# Building a small binder around a methyltransferase's tyrosine

A tyrosine on one of the target's strands offered a binder several kinds of grip: an aromatic ring, a hydroxyl group and an accessible backbone. The target was a methyltransferase family protein from Actinomycetes, possibly a single domain of it, and its partner was a 68-residue minibinder.

Target sequence: MPTCTRRTRRCGGRQFDVVYTGKGALCYLPDLVQWADVVRDLLRPGGFLYVVEFHPLLNSLRPVSLPGESDDLVLRKDYLEGRGPIAHESTVTYTGDEVPGRQRSYEWMHGLGELVTTLSAAGFRIDSLRESEVLPWPRWSSMEQTPGGWWRLPDDAPRIPLLFALKATKAG

Starting binder: MRILAQKGDKLYVIDLDDDNKIVAEYTIENGKDFTKALEAAIKYADKKGYILDIYIKDGKLKIKIFKN

Modelled complex:
């Protein structure tokens, strides 16, 4: 079955107007360079990549309180790339039974400096990088709802980025 | 990893881990000049200090705006 159109070949030969990468995706990439090259090749000249992701600062912060700990903002994971992935394993199924072969996944850290430099080196022009202090859910119990219906840290907490959006255009 | 790729009034889900195989295709209902409309929406969100997010749910393209 053709992958880029119904008749020709895998999408590697097709050039698109826009590529989007959604939240929770980049952490599964061991190598941003290869990803950036693939995205560039998928885009027509003048096409653009749009990324919306959880901020690497958010990923470095404790997502849930450990037993006996407060909602304090505590760094528990690397912000920066380069020390390999964090392994996640599950030995239970939806019924509690152990699965054959264990369910294992790996997550890599990717800082914004790495992301921007990698895209630039692959031939993208960075059009914008916007950081935001809001999340679609109250990751910490102290978070307060914004007028727009999202969540932010309370006014007495440091203002830090939790999401980012990046637009990058393929140089022609 | 799966990405969304758009050309004209079509939106594709592409599996980068499977030789860039297209695993889903959608027609965008108001697809005329969708790329230009999307660029304008991103520029608007940037001007307002918002983040614009794009995803597919129930076979339809959805746009969310993260307002401060």
């Amino acid at each position: 079955m053709p992958t880029c159109t119904r008749r020709t070949r895998r999408c590697g030969g097709r050039q698109f107007d826009v590529v989007y990468t959604g939240k929770g995706a980049l952490c599964y990439l061991p190598d941003l360079v290869q990803w950036a090259d693939v995205v560039r090749d998928l885009l027509r000249p003048g096409g653009f990549l749009y990324v919306v992701e959880f901020h690497p600062l958010l990923n470095s912060l404790r997502p849930v309180s450990l037993p006996g700990e407060s909602d304090d903002l505590v760094l528990r994971k690397d912000y920066l790339e380069g020390r390999g992935p964090i392994a996640h394993e599950s030995t239970v199924t939806y019924t509690g039974d152990e699965v054959p072969g264990r369910q294992r996944s790996y997550e890599w850290m990717h800082g914004l400096g790495e992301l921007v430099t990698t895209l630039s080196a692959a031939g993208f022009r960075i059009d914008s990088l916007r950081e935001s202090e809001v999340l679609p859910w109250p990751r910490w119990s102290s978070m307060e709802q914004t007028p727009g219906g999202w969540w932010r840290l309370p006014d007495d907490a440091p203002r830090i980025p939790l999401l980012f959006a990046l637009k990058a255009t393929k140089a022609g | 990893m799966r990405i969304l790729a758009q050309k004209g009034d079509k939106l594709y889900v592409i599996d980068l881990d499977d030789d860039n195989k297209i695993v889903a295709e959608y027609t965008i209902e108001n697809g005329k000049d969708f790329t230009k409309a999307l660029e304008a929406a991103i520029k608007y969100a940037d001007k307002k200090g918002y983040i614009l997010d794009i995803y597919i749910k129930d076979g339809k393209l959805k746009i969310k705006i993260f307002k401060n």

That tyrosine was target Tyr20, and the binder's first strand paired with it. Every structure and binding outcome here came from computation, and none was measured. Throughout, mutated residues belong to the binder and their contact partners to the target.

## 1. p.Ile3Tyr/p.Asp18Gln/p.Lys67Leu

We began with Ile3, which rested on target Val19, and with Asp18 and Lys67, which only grazed the target. Honestly, the prediction looked like a long step backward. Tyr3 reached further, to target Thr21, Trp35 and Leu42, and Leu67 met Gly148, while binder Ile14 lost target Cys11. The ring may have been too bulky, though three simultaneous mutations left the cause open.

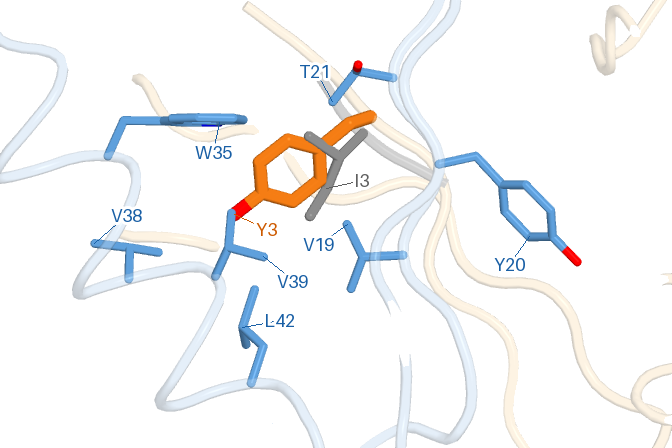
The p.Ile3Tyr mutation near target Val19, Thr21, Trp35 and Leu42, with the old side chain gray, the new one orange and target residues blue. Dashes in these pictures mark polar contacts in a single prediction; some don't hold up in repeat predictions, and the text doesn't count them.

## 2. p.Gln6Asn/p.Tyr12Ser/p.Ile54Leu

Gln6 paired through its backbone with target Asp17 and Val18. Tyr12 hydrogen-bonded to Arg14 and leaned on Phe16, and Ile54 lay against Tyr20. By the model's reckoning, this mutant bound far more weakly than the starting design. The binder shifted, and although Leu54 gained a backbone bond to Tyr20, Asn6 and Ser12 held nothing steadily. Losing those grips probably outweighed the gain.

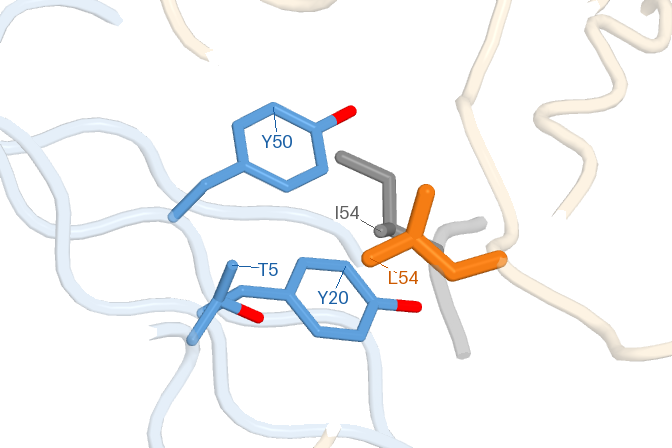
The p.Ile54Leu mutation beside target Tyr20 and Tyr50.

## 3. p.Leu4Met/p.Asp19Asn/p.Leu38Gly

Leu4 paired with target Tyr20, Asp19 formed a salt bridge with Arg10, and Leu38, on the binder's helix, covered Val18 and Phe48. With these mutations, the predicted interaction was much weaker, and no reliable placement emerged. Glycine removes a hydrophobic side chain and destabilizes helices, making it a plausible culprit alongside the lost charge.

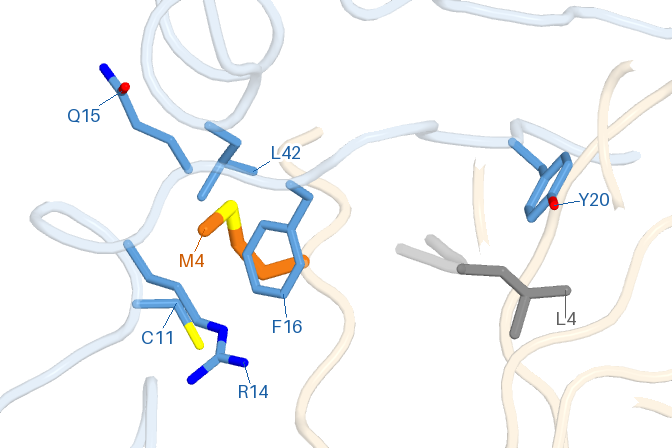
The p.Leu4Met mutation, overlaid on the earlier pose, near target Phe16 and Tyr20.

## 4. p.Ile3Val/p.Gln6His

This mutant returned to Ile3, on target Val19, and Gln6, alongside Asp17 and Val18. Predicted binding stayed about level, so the starting design remained. Val3 touched Val19 and Thr21, and His6 preserved the backbone pairing, which may have mattered more than its side chain.

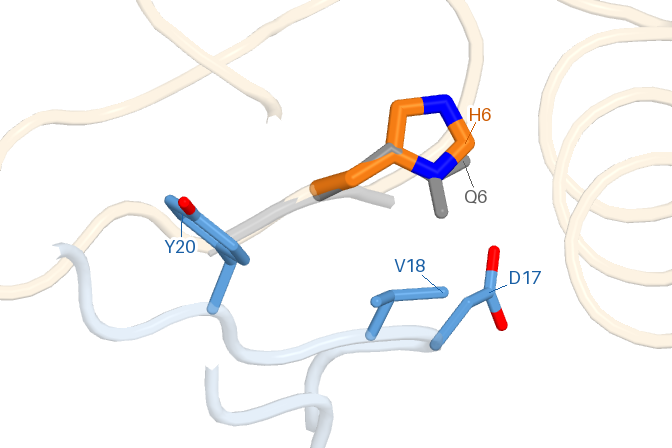
The p.Gln6His mutation beside target Asp17, Val18 and Tyr20.

## 5. p.Tyr50Ile/p.Ile65Phe

The binder's Tyr50 brushed target Arg130, and Ile65 made a backbone hydrogen bond to Trp150. The computed verdict was improved binding, and both mutations were carried forward in the best design so far. Both positions kept their contacts, while binder Lys67 gained a backbone bond to target Thr146. The contacts explained little, and better packing within the binder was only a possibility.

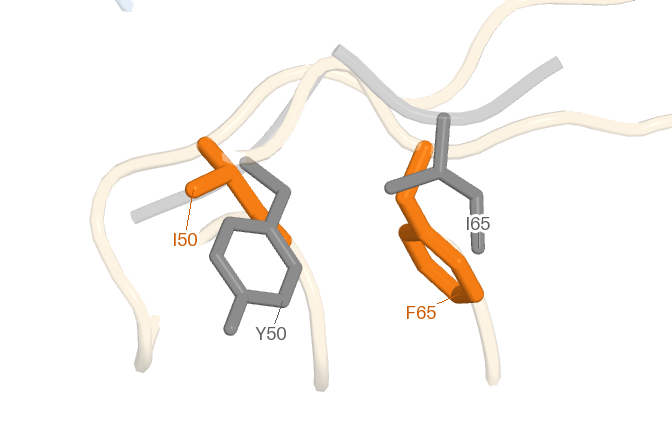
The p.Ile65Phe and p.Tyr50Ile mutations, with no target residue close enough to draw.

## 6. p.Met1Asn/p.Asp18Tyr/p.Ile51Arg

Met1 nestled among target Thr21, Ala25, Leu29 and Trp35, and Asp18 skimmed Arg10. Ile51 sat in a largely hydrophobic patch of Val52, Ser132, Leu163, Phe164 and Ala165. The modelled result was a large loss against the best design so far. Asn1 kept only Ala25 and Leu29, and Arg51 left most of its patch to lie near target Arg130. Lost packing and charge repulsion probably both hurt.

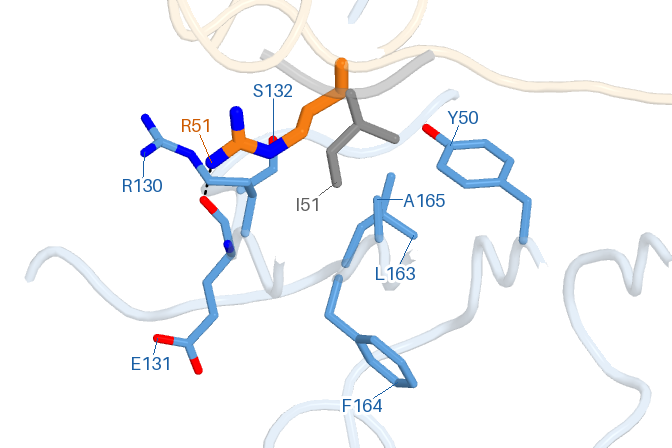
The p.Ile51Arg mutation near target Arg130, Ser132 and Leu163.

## 7. p.Met1Ile/p.Ala5Gln/p.Asp53Val

Besides Met1 in its niche by target Trp35, this mutant changed Ala5, on Phe16, and Asp53, which now hydrogen-bonded to Tyr20 and formed a salt bridge with Lys23. The prediction looked like a step backward. Gln5 kept Phe16, but Ile1 and Val53 made only glancing contact, and binder Arg2 replaced Leu4 opposite Tyr20. The slipped strand and valine's lack of a polar group were likely contributors.

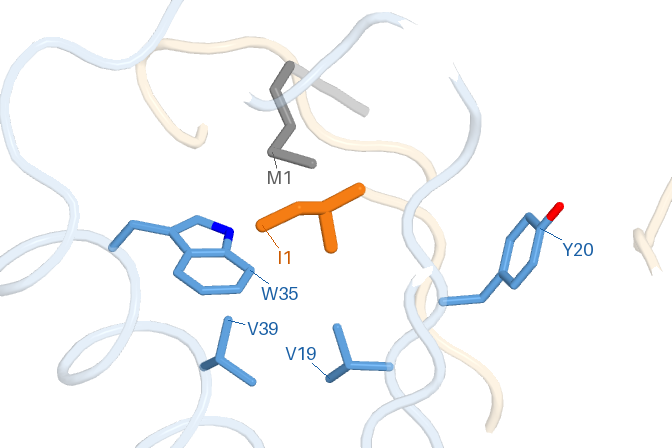
The p.Met1Ile mutation near target Val19, Tyr20 and Trp35, with the old binder overlaid on the new pose.

## 8. p.Tyr12Ser/p.Ile51Pro

Tyr12 held target Arg14 and Phe16, while Ile51 filled the patch around Val52. The model judged this mutant weaker than the best design so far. Ser12 retained only Phe16, and Pro51 scarcely reached Ser132. Proline suits strands poorly and probably left the patch uncovered.

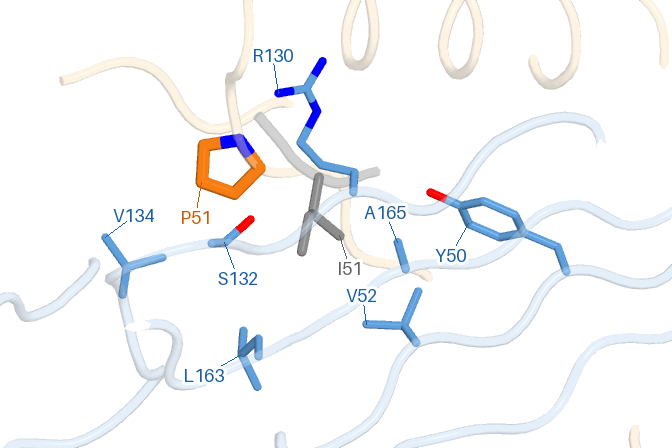
The p.Ile51Pro mutation near target Val52, Ser132 and Leu163.

## 9. p.Ile22Met/p.Ile51Phe

Ile22 rested on target Cys11, and Ile51 again started from the Val52 patch. The computed interaction fell below that of the best design so far. Met22 moved to Arg14. Phe51 covered the patch and more, but binder Leu52 and Phe65 lost their backbone bonds to target Tyr50 and Trp150. The larger ring may have wedged the surfaces apart.

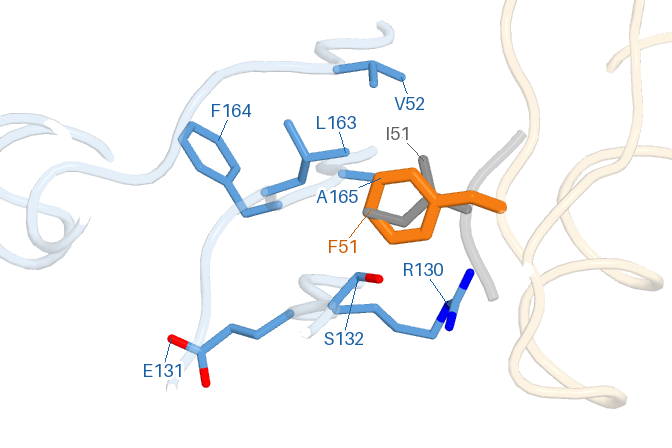
The p.Ile51Phe mutation among target Val52, Arg130, Leu163 and Phe164.

## 10. p.Ile22Phe/p.Asp53Met/p.Phe66Arg

Ile22 touched target Cys11, Asp53 engaged Tyr20 and Lys23, and Phe66 lay across Val134, Pro136, Trp150 and Leu163. Binding was expected to deteriorate sharply. Phe22 added Phe16, but Met53 traded its polar bonds for packing, and Arg66 kept only Trp150. Nearby backbone bonds to target Trp150 and Thr146 also vanished. A charged side chain probably suited this hydrophobic surface poorly.

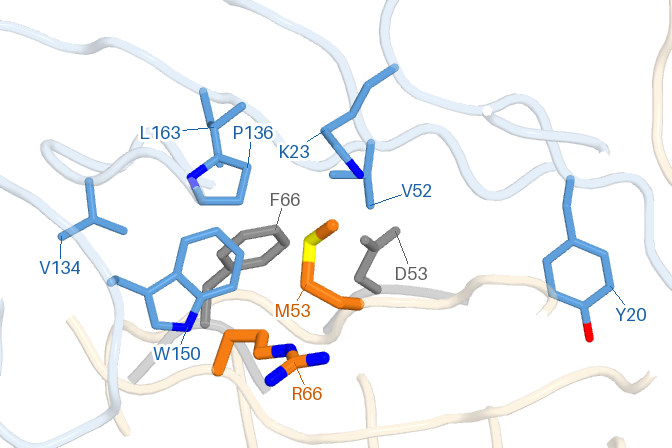
The p.Phe66Arg and p.Asp53Met mutations near target Tyr20, Lys23, Pro136 and Trp150.

## 11. p.Ala5Met/p.Gly8Lys/p.Asp18Leu

Ala5 touched target Phe16, Gly8 made a backbone bond to Asp17, and Asp18 lay just within reach of Arg10. The computed verdict was steady, and the mutations were not kept. Met5 added Gln15 and Leu18 found Tyr28, while Lys8 let go and binder Met1 lost much of its niche. Gains and losses may have cancelled.

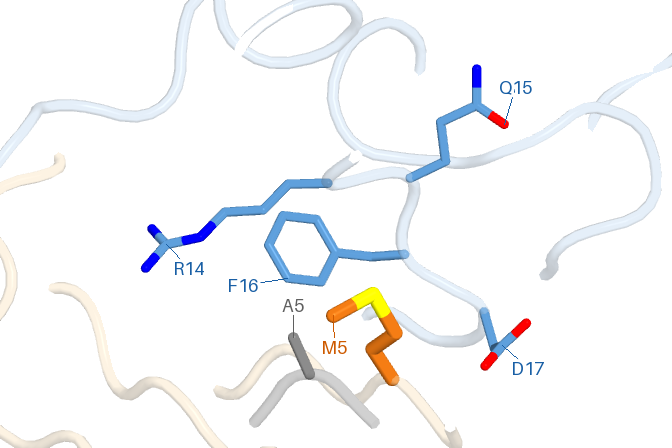
The p.Ala5Met mutation near target Gln15 and Phe16, with the old binder overlaid on the new pose.

## 12. p.Tyr12Lys/p.Asn20His/p.Ile42Val

Tyr12 engaged target Arg14 and Phe16, Asn20 was peripheral, and Ile42 pressed against Phe48, Tyr50 and Lys167. The modelled result was a large loss, with no dependable pose to inspect. Lysine might have repelled Arg14, and the shorter valine might have loosened the helix's fit.

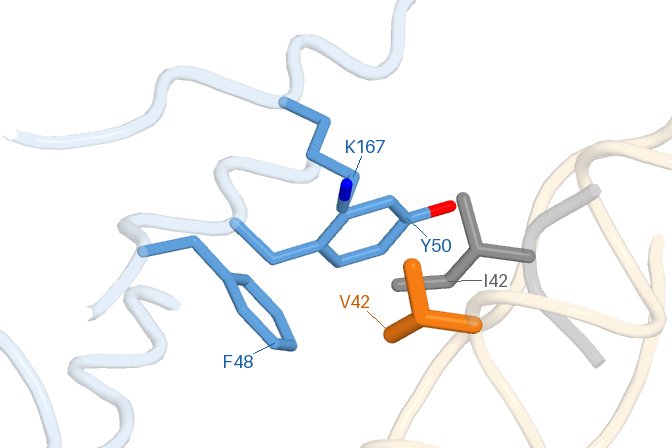
The p.Ile42Val mutation beside target Phe48, Tyr50 and Lys167.

## 13. p.Ile22Leu/p.Leu38Asp/p.Leu52Phe

Ile22 met target Cys11, Leu38 covered Val18 and Phe48, and Leu52 held Tyr50 by packing and a backbone bond. The prediction looked like a major setback. Leu22 and Phe52 preserved their contacts, whereas Asp38 abandoned its hydrophobic partners for a hydrogen bond to Tyr20. That made aspartate the likeliest cause.

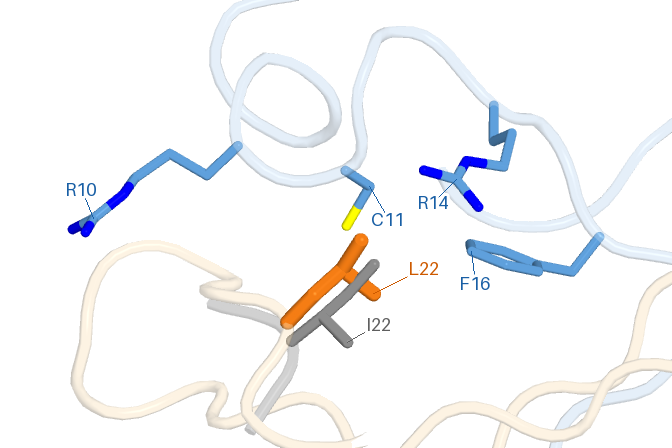
The p.Ile22Leu mutation near target Cys11 and Phe16.

## 14. p.Gln6Glu/p.Asp53Ser/p.Ile54Met

Gln6 paired with target Asp17 and Val18, Asp53 bound Tyr20 and Lys23, and Ile54 touched Tyr20 and Tyr50. By the model's reckoning, this mutant bound more strongly, and it became the best design so far with all three mutations added.

Glu6 kept the pairing despite the like charge of Asp17. Ser53 gave up the salt bridge but still hydrogen-bonded to Tyr20, and Met54 kept its packing and backbone bond there. Binder Thr35 also settled onto target Asp17 and Val18, and Ile3 onto Thr21. A snugger overall fit seemed plausible, but no single mutation could be credited.

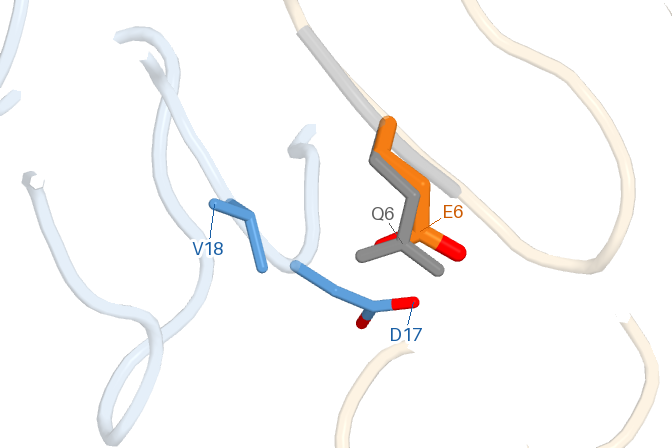
The p.Gln6Glu mutation beside target Asp17 and Val18.

## 15. p.Lys7Asp/p.Lys57Glu/p.Leu61Met

Lys7 lay on target Phe16, while Lys57 and Leu61 had no lasting target contact. The predicted interaction was much weaker than that of the best design so far. Asp7 exchanged Phe16 for a salt bridge with Arg14, and the other positions stayed clear. The new bridge may not have repaid the packing from lysine's long chain.

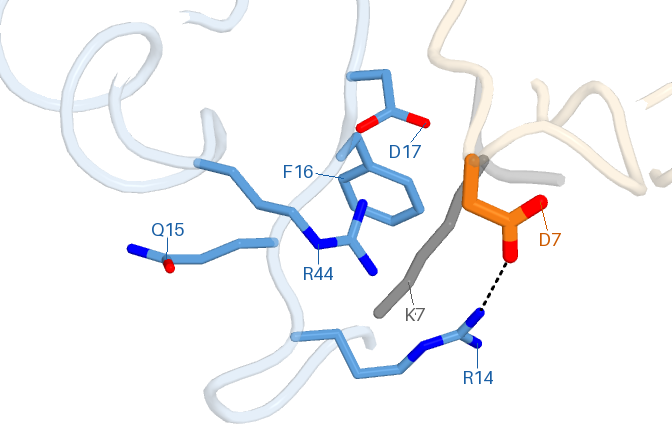
The p.Lys7Asp mutation near target Arg14 and Phe16.

## 16. p.Leu61Met/p.Lys62Ile

Neither Leu61 nor Lys62 touched the target steadily. Binding was predicted to deteriorate. Their replacements made no steady contacts either, so the interface offered no explanation, and an effect on the binder's fold remained a guess.

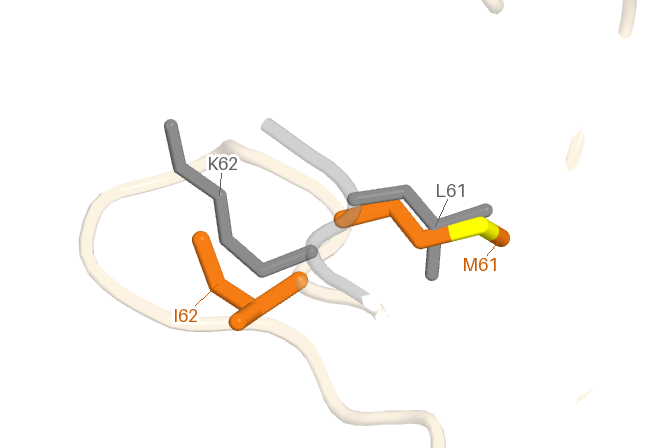
The p.Leu61Met and p.Lys62Ile mutations, with no target residue close enough to draw.

## 17. p.Ile14Val/p.Leu61Met

Ile14 leaned on target Phe16, and Leu61 stood clear. The computed verdict was worsened binding. The shorter Val14 lost Phe16 and only grazed Cys11, which may have contributed. Met61 again made no contact, but it was also suspect, since every mutant carrying it had fared worse.

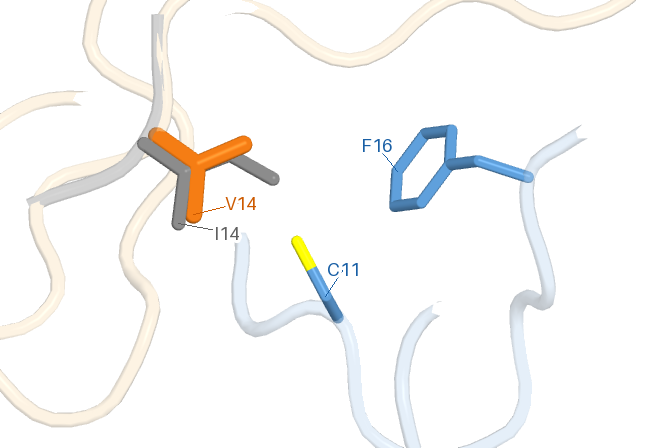
The p.Ile14Val mutation near target Cys11 and Phe16.

## 18. p.Asp19Asn/p.Leu38Val/p.Asn68Arg

Asp19 now bridged target Arg6 and Arg10, Leu38 covered Val18 and Phe48, and Asn68 skimmed the loop around Glu133. The modelled result was a large loss against the best design so far. Arg68 gained a salt bridge with Glu133 but approached the positive Arg159. Asn19 bonded to Gln34 in place of the arginines, and Val38 lost steady contact. Either loss could have been costly.

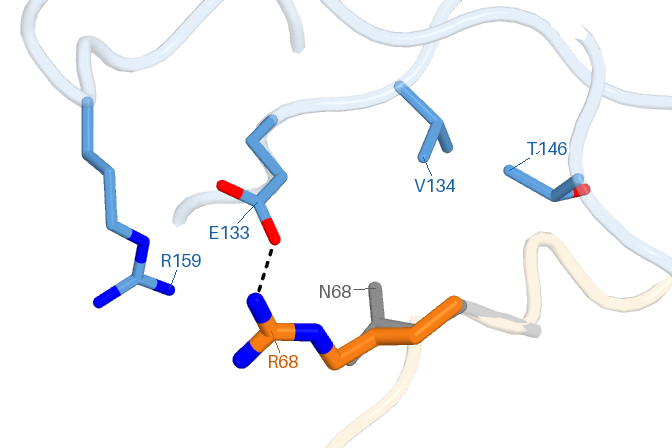
The p.Asn68Arg mutation near target Glu133 and Arg159.

## 19. p.Glu39Lys/p.Lys64Glu

Glu39 touched target Phe48 and formed a salt bridge with Lys167, while Lys64 rested on Trp150. Honestly, the prediction looked like a wash, and neither mutation was kept. Lys39 lost the bridge, but both new side chains stayed on their aromatic partners. Packing apparently mattered more than charge here.

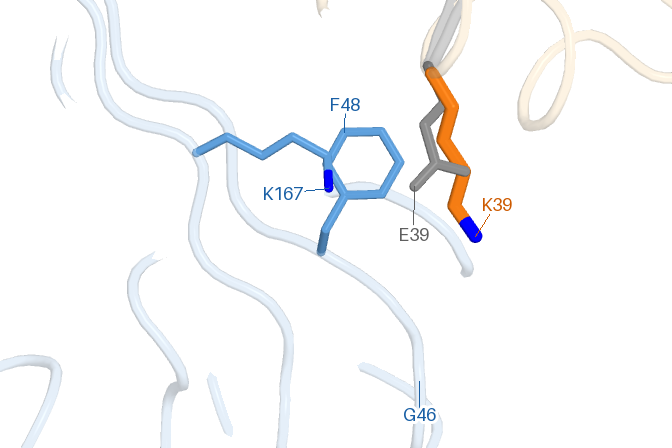
The p.Glu39Lys mutation beside target Phe48 and Lys167.

## What the predictions favored

The best design overall was mutant 14, carrying p.Gln6Glu/p.Tyr50Ile/p.Asp53Ser/p.Ile54Met/p.Ile65Phe. It had a confidently modelled interface and was predicted to bind better than the start.

Final binder: MRILAEKGDKLYVIDLDDDNKIVAEYTIENGKDFTKALEAAIKYADKKGIILSMYIKDGKLKIKFFKN

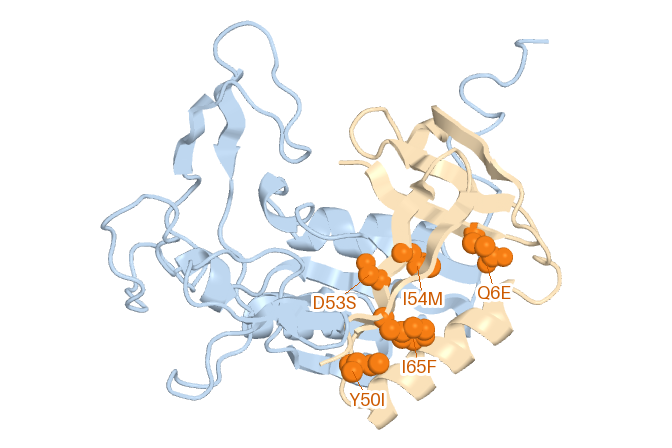
The final complex, with the target pale blue, the binder pale orange and side chains that differ from the start as orange spheres.

Because mutations came in groups, these lessons were inferences. The predictions favored a backbone framework, with binder positions 4 and 6 pairing along target Asp17, Val18 and Tyr20, and positions 52, 54 and 65 bonding to target Tyr50, Tyr20 and Trp150. Position 53 did best with a small polar side chain that could hydrogen-bond to Tyr20.

Around that framework they favored well-fitted hydrophobic side chains: binder Leu38 and Ile42 over target Phe48, Ile51 in the Val52 patch, and Phe66 by Pro136 and Trp150. They also favored keeping binder Lys7, Tyr12 and Ile14 around target Phe16, and an acid at position 19 facing the target's arginines.

The changes to avoid were charge at binder positions 38, 51 and 66, a shorter side chain at 38, proline or a bulky ring at 51, and possibly methionine at 61. Salt bridges to target Lys23 and Lys167 appeared dispensable, and new ones did not rescue mutants that had lost hydrophobic packing.